Fitting an antibody to a sheet ringed with charge

A protein surface that mixes exposed hydrophobic side chains with charged ones poses a double problem: a binder must cover the greasy parts without stranding a charge or crowding it with its own kind. The target here, an archaeal protein containing a formylmethanofuran dehydrogenase subunit E domain, offered such a site, with isoleucines and tyrosines on its strands and basic and acidic residues around them.

Target sequence: MKKRLENLSLDEAAKMHGHKGPWLVLGYKAGLRACELLEPDDEMSLYCIAYIPLKTPYTCTLDGIQASAHCTLGKMNIEVRNAKDHNNILFIFINRKTGKKLELRLKPEVAKWIEKMKRVSMREAAKRVEEERLCNLFEEKLYD

Starting antibody Fv: VH: EVQLVESGGGLVQPGGSLRLSCAASEFTFSDFFLSWVRQAPGKGLEWVSVITEKGRTKYADSVKGRFTISRDSSKNTLYLQMNSLRAEDTAVYYCARDDILIGLDYWGQGTLVTVSS VL: DIQMTQPPSPLFASVGDRVTITCRASQSVFILLAWYQQKPGKAPKLLIYKASTLQSGVPSRFSGSGSETEFTLTISSLQPDDFATYYCQQNNVTPLTFGQGTKVEIK

Here is the predicted structure of the unmutated complex.
Amino acid sequence: MKKRLENLSLDEAAKMHGHKGPWLVLGYKAGLRACELLEPDDEMSLYCIAYIPLKTPYTCTLDGIQASAHCTLGKMNIEVRNAKDHNNILFIFINRKTGKKLELRLKPEVAKWIEKMKRVSMREAAKRVEEERLCNLFEEKLYD
Amino acid sequence: EVQLVESGGGLVQPGGSLRLSCAASEFTFSDFFLSWVRQAPGKGLEWVSVITEKGRTKYADSVKGRFTISRDSSKNTLYLQMNSLRAEDTAVYYCARDDILIGLDYWGQGTLVTVSS
Amino acid sequence: DIQMTQPPSPLFASVGDRVTITCRASQSVFILLAWYQQKPGKAPKLLIYKASTLQSGVPSRFSGSGSETEFTLTISSLQPDDFATYYCQQNNVTPLTFGQGTKVEIK
């Protein structure tokens, strides 16, 4: 009995979101990492608690997470909580079937780097975030 | 309604063994986490062990190596095999349905284990 | 291990009082905290989970708040049925530790 969990491509996520912004890409990459490490076997396995400032552009990460990790408002397996500022962005992913948890904490310099690039080109900022190694974007803690 | 019923408690000498059972009804127990929690007379609650939906097991340090949690899907029954029992293992043992986000949402009424010479 | 600390028992109160019970974790448990009520000779009963979500069938006079390391259970107007012992429990990491309990007794 095998289940294959497919996610939207980044381009499909961008169509749903309306454009391909760097914060969408950041959330998408966070969700991909959660799937890699937590190994969900269906769309109900993962739960996300997202600590983000409750305003754009930061809330755009939620669309990326929904596309890549299947943590969606419709399934009620994503919970959004306010973070004081962009230095306190944190995504917690939980596999409800195995008990494994992943903490992805955004490195403080990353938000400023993204916004600086965005002022020059939204498209280029999104491309640079897509190409960046995850370990340069997030501090990662895995709980078994 | 969800029900959990423990059995198998009793008096046992130190160094002895005992197996507790927990029968579940109104839910398929292999679709949930299941925990054992104990409470020594007049004391607080102490988590003992959990088995996850996928069959991963975890134990409190105080029982690790002596206790084994397991389940039998065909009987919808959870077990706690307790070996090398000590006086400090004397407690009421509860089984409970568990969820990592919710905690222990349904509890049995408990079974008493007394370890005394 | 994460230590969970509650106020010492007993906590004396009268019917109608607003009662608060605190719970402090030795390290962050985010919102992964539950509150239980236990009466003598009975199994514990889940009241609150995820720090602030009320379990189905629990009276609305019960509420929970807090995150990270500091949590509070509140009974807005104490009823005779509420004299019991209250435990917090963290669900962040094993071992899934409980506070030592706080017994609410009639004044």
């Amino acid at each position: 009995m095998k289940k294959r969990l497919e996610n939207l491509s980044l381009d499909e996520a961008a169509k749903m979101h309306g454009h391909k912004g760097p914060w969408l890409v950041l959330g998408y990459k966070a969700g991909l990492r959660a799937c890699e490490l937590l190994e969900p076997d269906d769309e109900m396995s993962l739960y996300c608690i997202a600590y983000i400032p409750l305003k754009t552009p930061y809330t755009c990460t939620l669309d990326g997470i929904q596309a890549s990790a299947h943590c969606t408002l419709g399934k009620m397996n994503i919970e959004v909580r306010n973070a004081k500022d962009h230095n306190n962005i944190l995504f917690i992913f939980i596999n409800r079937k195995t008990g494994k948890k992943l903490e992805l904490r955004l490195k403080p310099e990353v938000a400023k780097w993204i916004e600086k690039m965005k002022r020059v080109s939204m498209r280029e900022a999104a491309k640079r975030v897509e190409e960046e190694r995850l370990c340069n974007l997030f501090e990662e803690k895995l709980y078994d | 309604e969800v029900q959990l019923v423990e059995s198998g408690g009793g008096l046992v000498q130190p160094g002895g063994s005992l197996r507790l059972s927990c029968a579940a009804s109104e839910f398929t127990f292999s679709d949930f986490f299941l925990s054992w929690v104990r409470q020594a007379p007049g004391k607080g609650l102490e988590w003992v062990s959990v088995i996850t939906e996928k069959g991963r097991t975890k134990y409190a340090d105080s029982v690790k190596g002596r206790f084994t949690i397991s389940r039998d899907s065909s009987k919808n029954t959870l077990y706690l095999q307790m070996n090398s029992l000590r006086a400090e293992d004397t407690a009421v043992y509860y089984c409970a349905r568990d969820d990592i986000l919710i905690g222990l949402d349904y509890w049995g009424q408990g079974t008493l284990v007394t370890v005394s010479s | 291990d994460i230590q969970m600390t509650q106020p010492p028992s007993p906590l004396f109160a009268s019917v109608g009082d607003r009662v608060t019970i605190t719970c402090r974790a030795s390290q962050s448990v985010f919102i992964l905290l539950a509150w239980y009520q236990q009466k003598p000779g009975k199994a514990p009963k889940l009241l609150i989970y995820k720090a602030s979500t009320l379990q189905s069938g629990v009276p609305s006079r019960f509420s929970g708040s807090g995150s990270e390391t500091e949590f509070t259970l509140t009974i807005s107007s104490l009823q005779p049925d509420d004299f019991a012992t209250y435990y917090c429990q963290q669900n962040n990491v094993t071992p899934l530790t409980f506070g030592q309990g706080t017994k609410v007794e009639i004044k």

Every structure described here, and every gain, loss or tie, was estimated by computation rather than measured. Antibody residues are marked HC or LC for heavy or light chain, and unmarked residues belong to the target. Numbering is sequential along each chain. Each trial modified the baseline, the best design up to that point.

Trial 1 made HC E53L + HC L101K. The glutamate had rested against K97, and the leucine against Y47 and R96. The pair seemed to diminish predicted affinity sharply and was dropped. HC L53 still touched K97, but HC K101 put a positive charge beside R96, which lost its salt bridge to HC D99. Repulsion was a plausible cause, although the mutations were not tested separately.

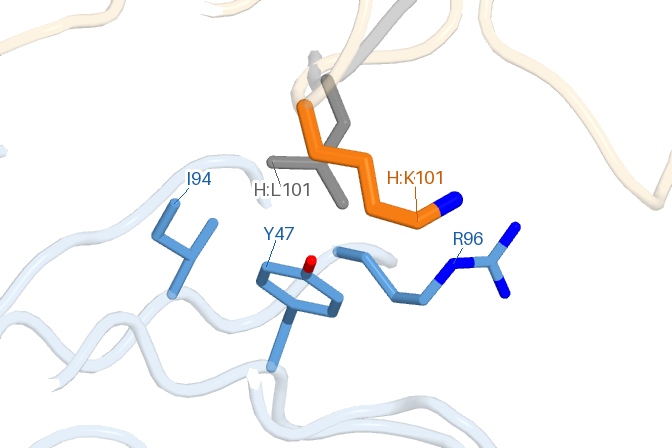
HC L101K near Y47, I94 and R96, with the old side chain gray, the new one orange and target residues blue. Here and below, any dashes link polar atoms that lie close in one sampled model; a bond that most other predictions lack is treated as absent in the text.

Trial 2 made HC R56H + LC N92P. The arginine had hydrogen-bonded to the T98 backbone, touched K100 and formed a salt bridge with D144, while the asparagine hydrogen-bonded to K101. The prediction was a poorer binder, so the baseline stayed. Histidine kept only a contact with T98, and proline, which has no backbone NH to donate, merely grazed G99 and K101. Lost polar bonds on either chain could have been responsible.

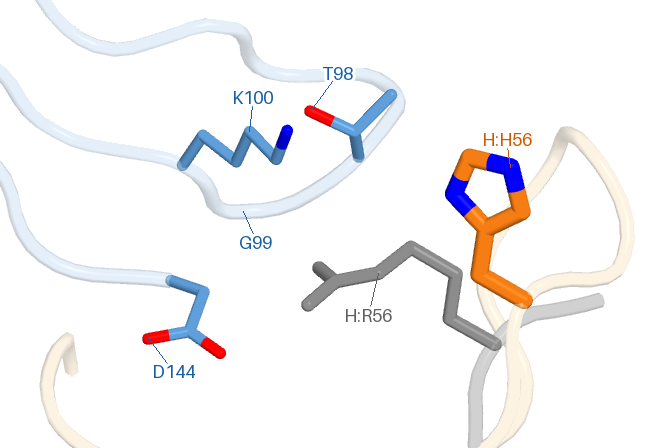
HC R56H near T98, G99, K100 and D144.

Trial 3 made HC I100Q + LC F30W. The isoleucine had lain against I94, R96 and G99, and the phenylalanine against L90, I92 and E103. As modelled, the variant bound neither more strongly nor more weakly, and it was not kept. Glutamine let go of I94, while tryptophan exchanged L90 for K101, Y143 and a hydrogen bond to E103. A loss and a gain may have cancelled.

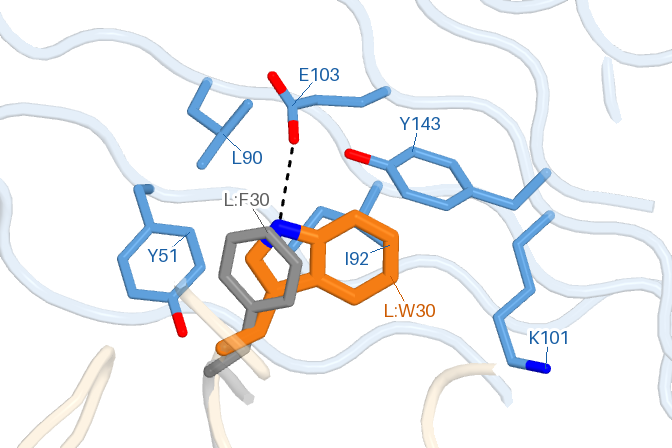
LC F30W near L90, I92, K101, E103 and Y143.

Trial 4 made HC I100V alone, trimming a carbon from the side chain that met I94, R96 and G99. The mutation seemed to enhance predicted affinity and entered the baseline. Valine held I94 and R96 but left G99. Elsewhere, HC F33 reached T98 and LC L32 reached K101, while LC N92 lost a hydrogen bond to K101. The smaller residue perhaps let neighbouring loops settle closer.

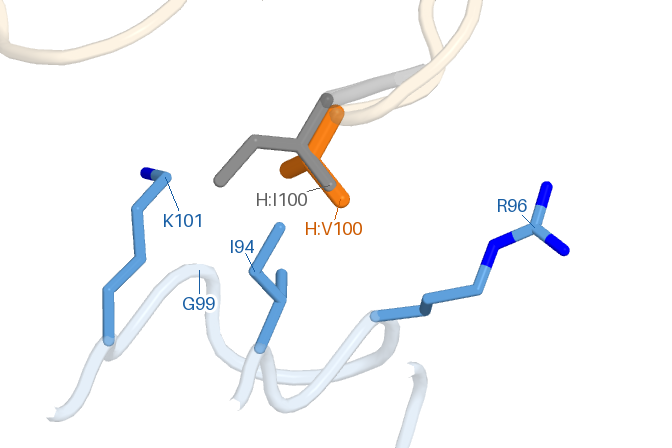
HC I100V near I94, R96, G99 and K101.

Trial 5 made HC F29V + LC F30H. The first phenylalanine had no lasting target contact, and the second covered L90, I92 and E103. The result was computed to be a poorer binder and was discarded. Histidine hydrogen-bonded to E103 but lost L90, and LC L32 slipped off I94 and K101. Thinner packing may have mattered, or HC F29 may have been supporting its own loop.

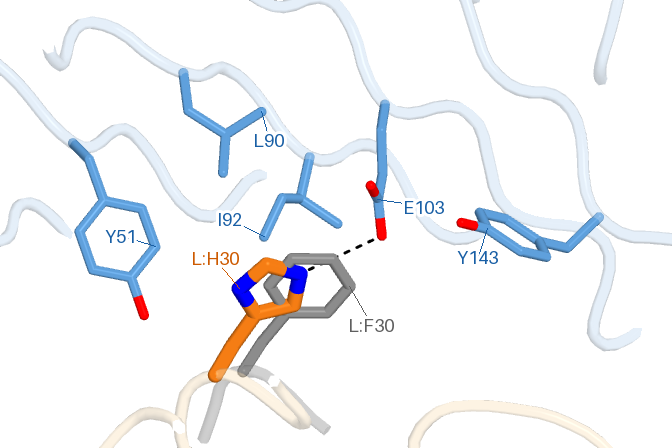
LC F30H near L90, I92 and E103.

Trial 6 made LC F30H + LC I31T, changing the same ring along with the isoleucine that lay on I49 and R81. This variant was the weaker binder in the prediction and was set aside. Histidine again bonded to E103 and threonine kept R81, but L90 and I49 were lost, as were the LC L32 contacts with I94 and K101. Reduced hydrophobic coverage was a possible cause in this baseline.

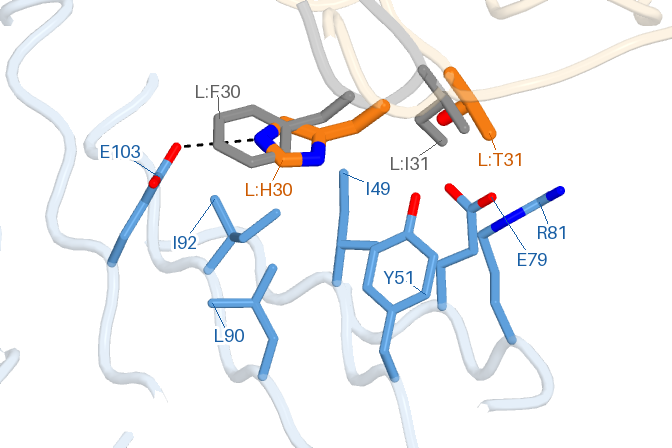
LC F30H + LC I31T near I49, R81, L90, I92 and E103.

Trial 7 made HC E53W + HC V100Y. The glutamate had touched K97, and the valine I94 and R96. Together they seemed to diminish predicted affinity greatly, and neither was retained. Tryptophan gained a backbone hydrogen bond with K97, while tyrosine kept I94, bonded to the G99 backbone and lost R96. Two large rings may have strained the fit around this target loop, outweighing the added bonds.

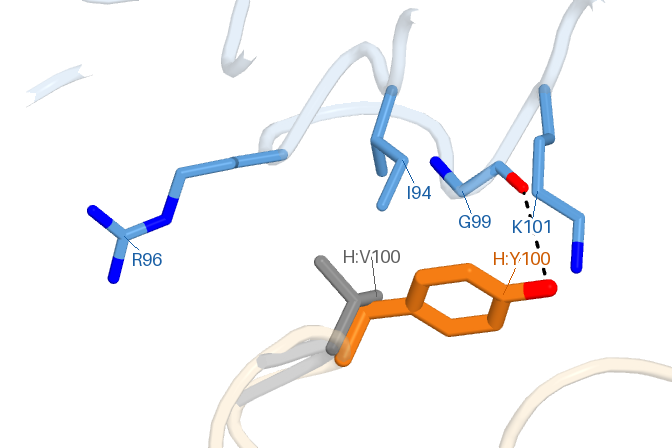
HC V100Y near I94, R96, G99 and K101.

Trial 8 made LC I31D, replacing the isoleucine on I49 and R81. The variant was predicted to be a far poorer binder and was rejected. It could not be placed reliably on the target, so its contacts were unknown. Aspartate might look like a partner for R81, but in the earlier pose it would also have faced hydrophobic I49 and acidic E79, probably an unfavorable setting for a carboxylate.

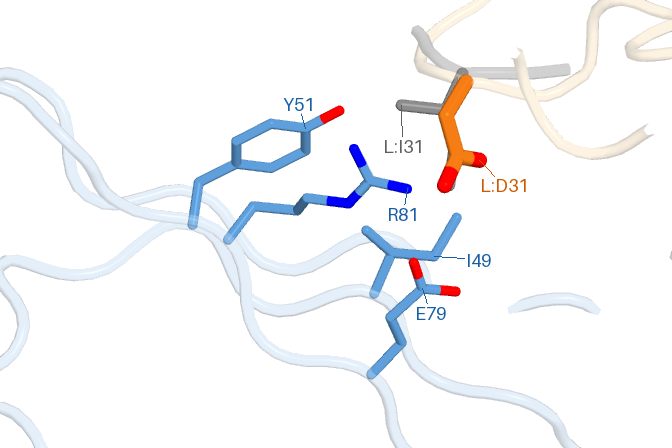
LC I31D laid onto the earlier design's pose, near I49, Y51, E79 and R81.

Trial 9 made HC F32Y, at a position with no persistent target contact. Computed binding was neither stronger nor weaker, and the baseline stood. Tyrosine also stayed clear of the target, which presumably left its hydroxyl little to do. A new backbone hydrogen bond between LC K50 and R81 brought no evident benefit.

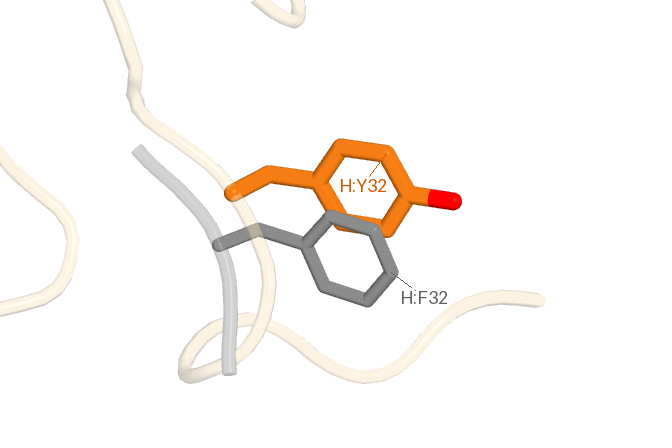
HC F32Y, with no target residue close enough to draw.

Trial 10 made LC V29I + LC N92Y. The valine had not engaged the target, and the asparagine held a backbone hydrogen bond to K101. The pair seemed to enhance predicted affinity, and both were carried forward. Tyrosine preserved that bond, lay against K101 and Y143, and hydrogen-bonded to E103. LC F30 also reached Y51, although LC L32 left I94 and K101. The contacts pointed to tyrosine, but LC I29, still away from the target, could have helped shape the loop.

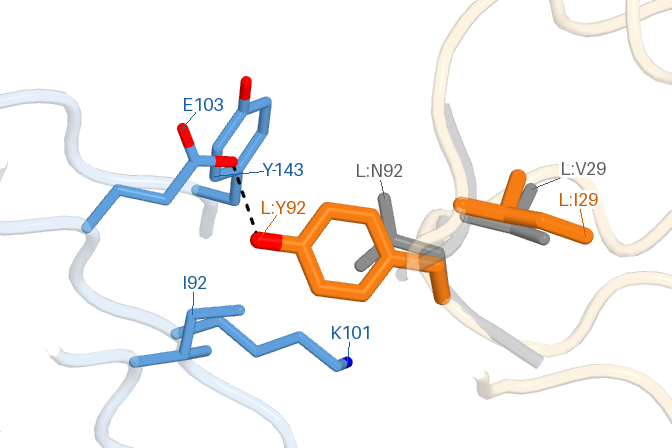
LC V29I + LC N92Y, shown with I92, K101, E103 and Y143.

Trial 11 made HC F33E + HC K58R. The phenylalanine had spanned R96, K97, T98 and G99, and the lysine had bonded to the D144 backbone. The prediction was a poorer binder than the baseline, which remained. Arginine added a salt bridge to D144, but glutamate found no stable partner despite the basic residues nearby. Losing the ring's broad contact probably cost more than the salt bridge returned.

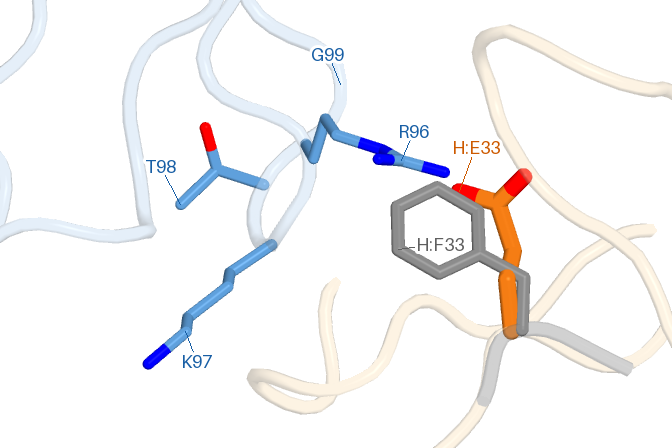
HC F33E near R96, K97, T98 and G99.

Trial 12 made HC L101Y, replacing the leucine against Y47 and R96. As modelled, this variant was by far the weaker binder, and it was dropped. Tyrosine touched the same residues, and only a contact between HC R56 and K100 disappeared, so the contacts did not explain so large a loss. The ring may have been too bulky for the space.

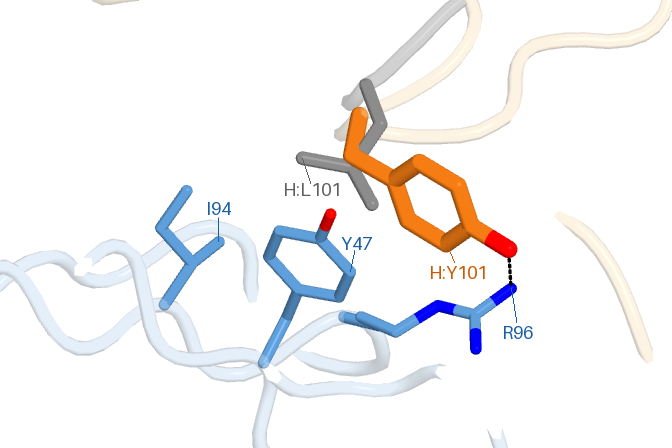
HC L101Y near Y47, I94 and R96.

Trial 13 made LC F30H alone, where phenylalanine now touched Y51, L90, I92 and E103. It seemed to leave predicted affinity intact and was not adopted. Histidine kept I92 and hydrogen-bonded to E103, perhaps offsetting the lost packing. This cast suspicion on its partner mutations in trials 5 and 6, although the baseline had since changed.

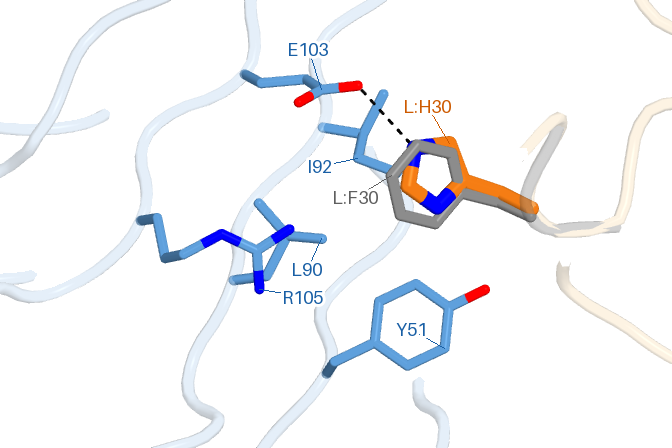
LC F30H near Y51, L90, I92 and E103.

Trial 14 made HC E53M + HC K54D. Both old residues had touched K97, and the lysine's salt bridge with D41 came with its charge close to that of K97. The variant was predicted to be a better binder and became the baseline. Methionine lay along K97 with a backbone-to-backbone hydrogen bond, while aspartate and HC T52 met T98. Relief of repulsion may have outweighed the lost salt bridge, but neither mutation was isolated.

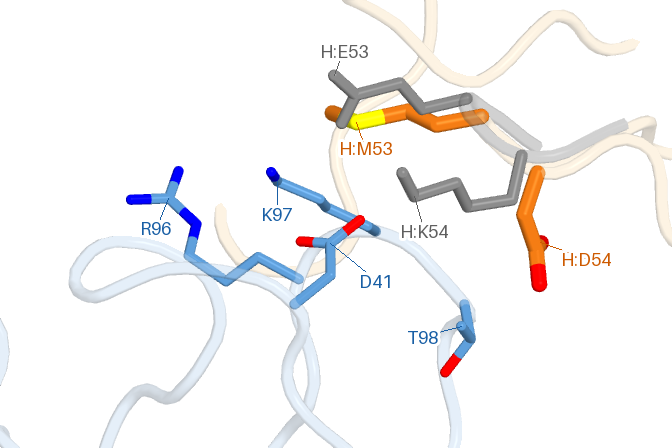
HC E53M + HC K54D near D41, R96, K97 and T98.

Trial 15 made LC F30H + LC I31G, replacing the ring on Y51, L90, I92 and E103 and the isoleucine on I49 and R81. Computed binding was neither stronger nor weaker, so the baseline held. Glycine only brushed R81, but histidine kept I92 and gained a hydrogen bond to Y51 and a backbone one to R81, while LC Y92 reached I92. Glycine's flexibility may have allowed a compensating adjustment that threonine had not.

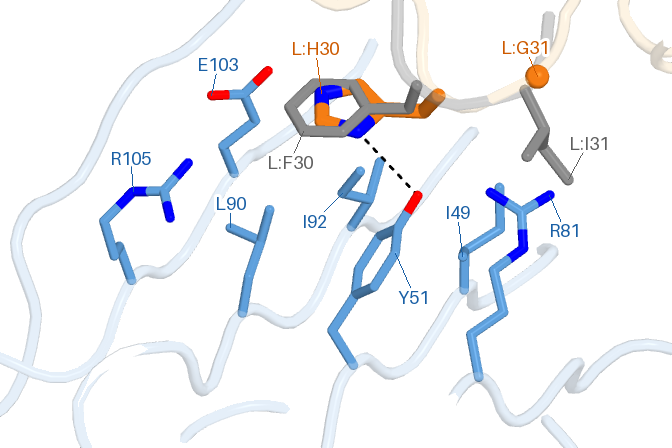
LC F30H + LC I31G near I49, Y51, R81 and I92.

The best design came from trial 14 and carried HC E53M + HC K54D + HC I100V + LC V29I + LC N92Y. It was predicted to bind far better than the start, with a confidently modelled interface.

Final sequence: VH: EVQLVESGGGLVQPGGSLRLSCAASEFTFSDFFLSWVRQAPGKGLEWVSVITMDGRTKYADSVKGRFTISRDSSKNTLYLQMNSLRAEDTAVYYCARDDVLIGLDYWGQGTLVTVSS VL: DIQMTQPPSPLFASVGDRVTITCRASQSIFILLAWYQQKPGKAPKLLIYKASTLQSGVPSRFSGSGSETEFTLTISSLQPDDFATYYCQQNYVTPLTFGQGTKVEIK

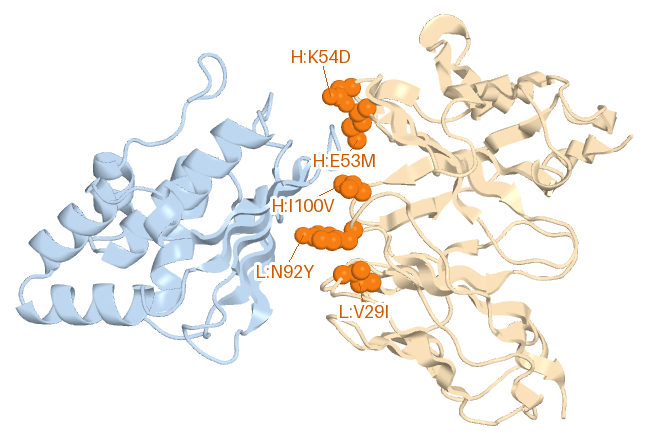
The final complex, with the target pale blue, the binder pale orange and side chains that differ from the start as orange spheres.

On the heavy chain, the predictions favored a close fit around the target loop from R96 to G99: an aromatic ring at HC 33, compact valine at HC 100, leucine at HC 101, and HC D99 paired with R96. Methionine and aspartate were favored together at HC 53 and HC 54, with HC R56 and HC K58 bonding to the target backbone.

On the light chain, they favored tyrosine at HC-facing loop position LC 92, alongside LC I29, to engage K101 and E103. LC F30 and LC I31 covered the hydrophobic strands, though changes there were sometimes tolerated when new hydrogen bonds formed. LC K50, against Y47 and E79, and LC V93, against Y143, were never varied. The clearest things to avoid were aspartate at LC 31 and tyrosine at HC 101. Paired mutations also argued against positive charge beside R96, large rings at both HC 53 and HC 100, and giving up broad packing or backbone hydrogen bonds.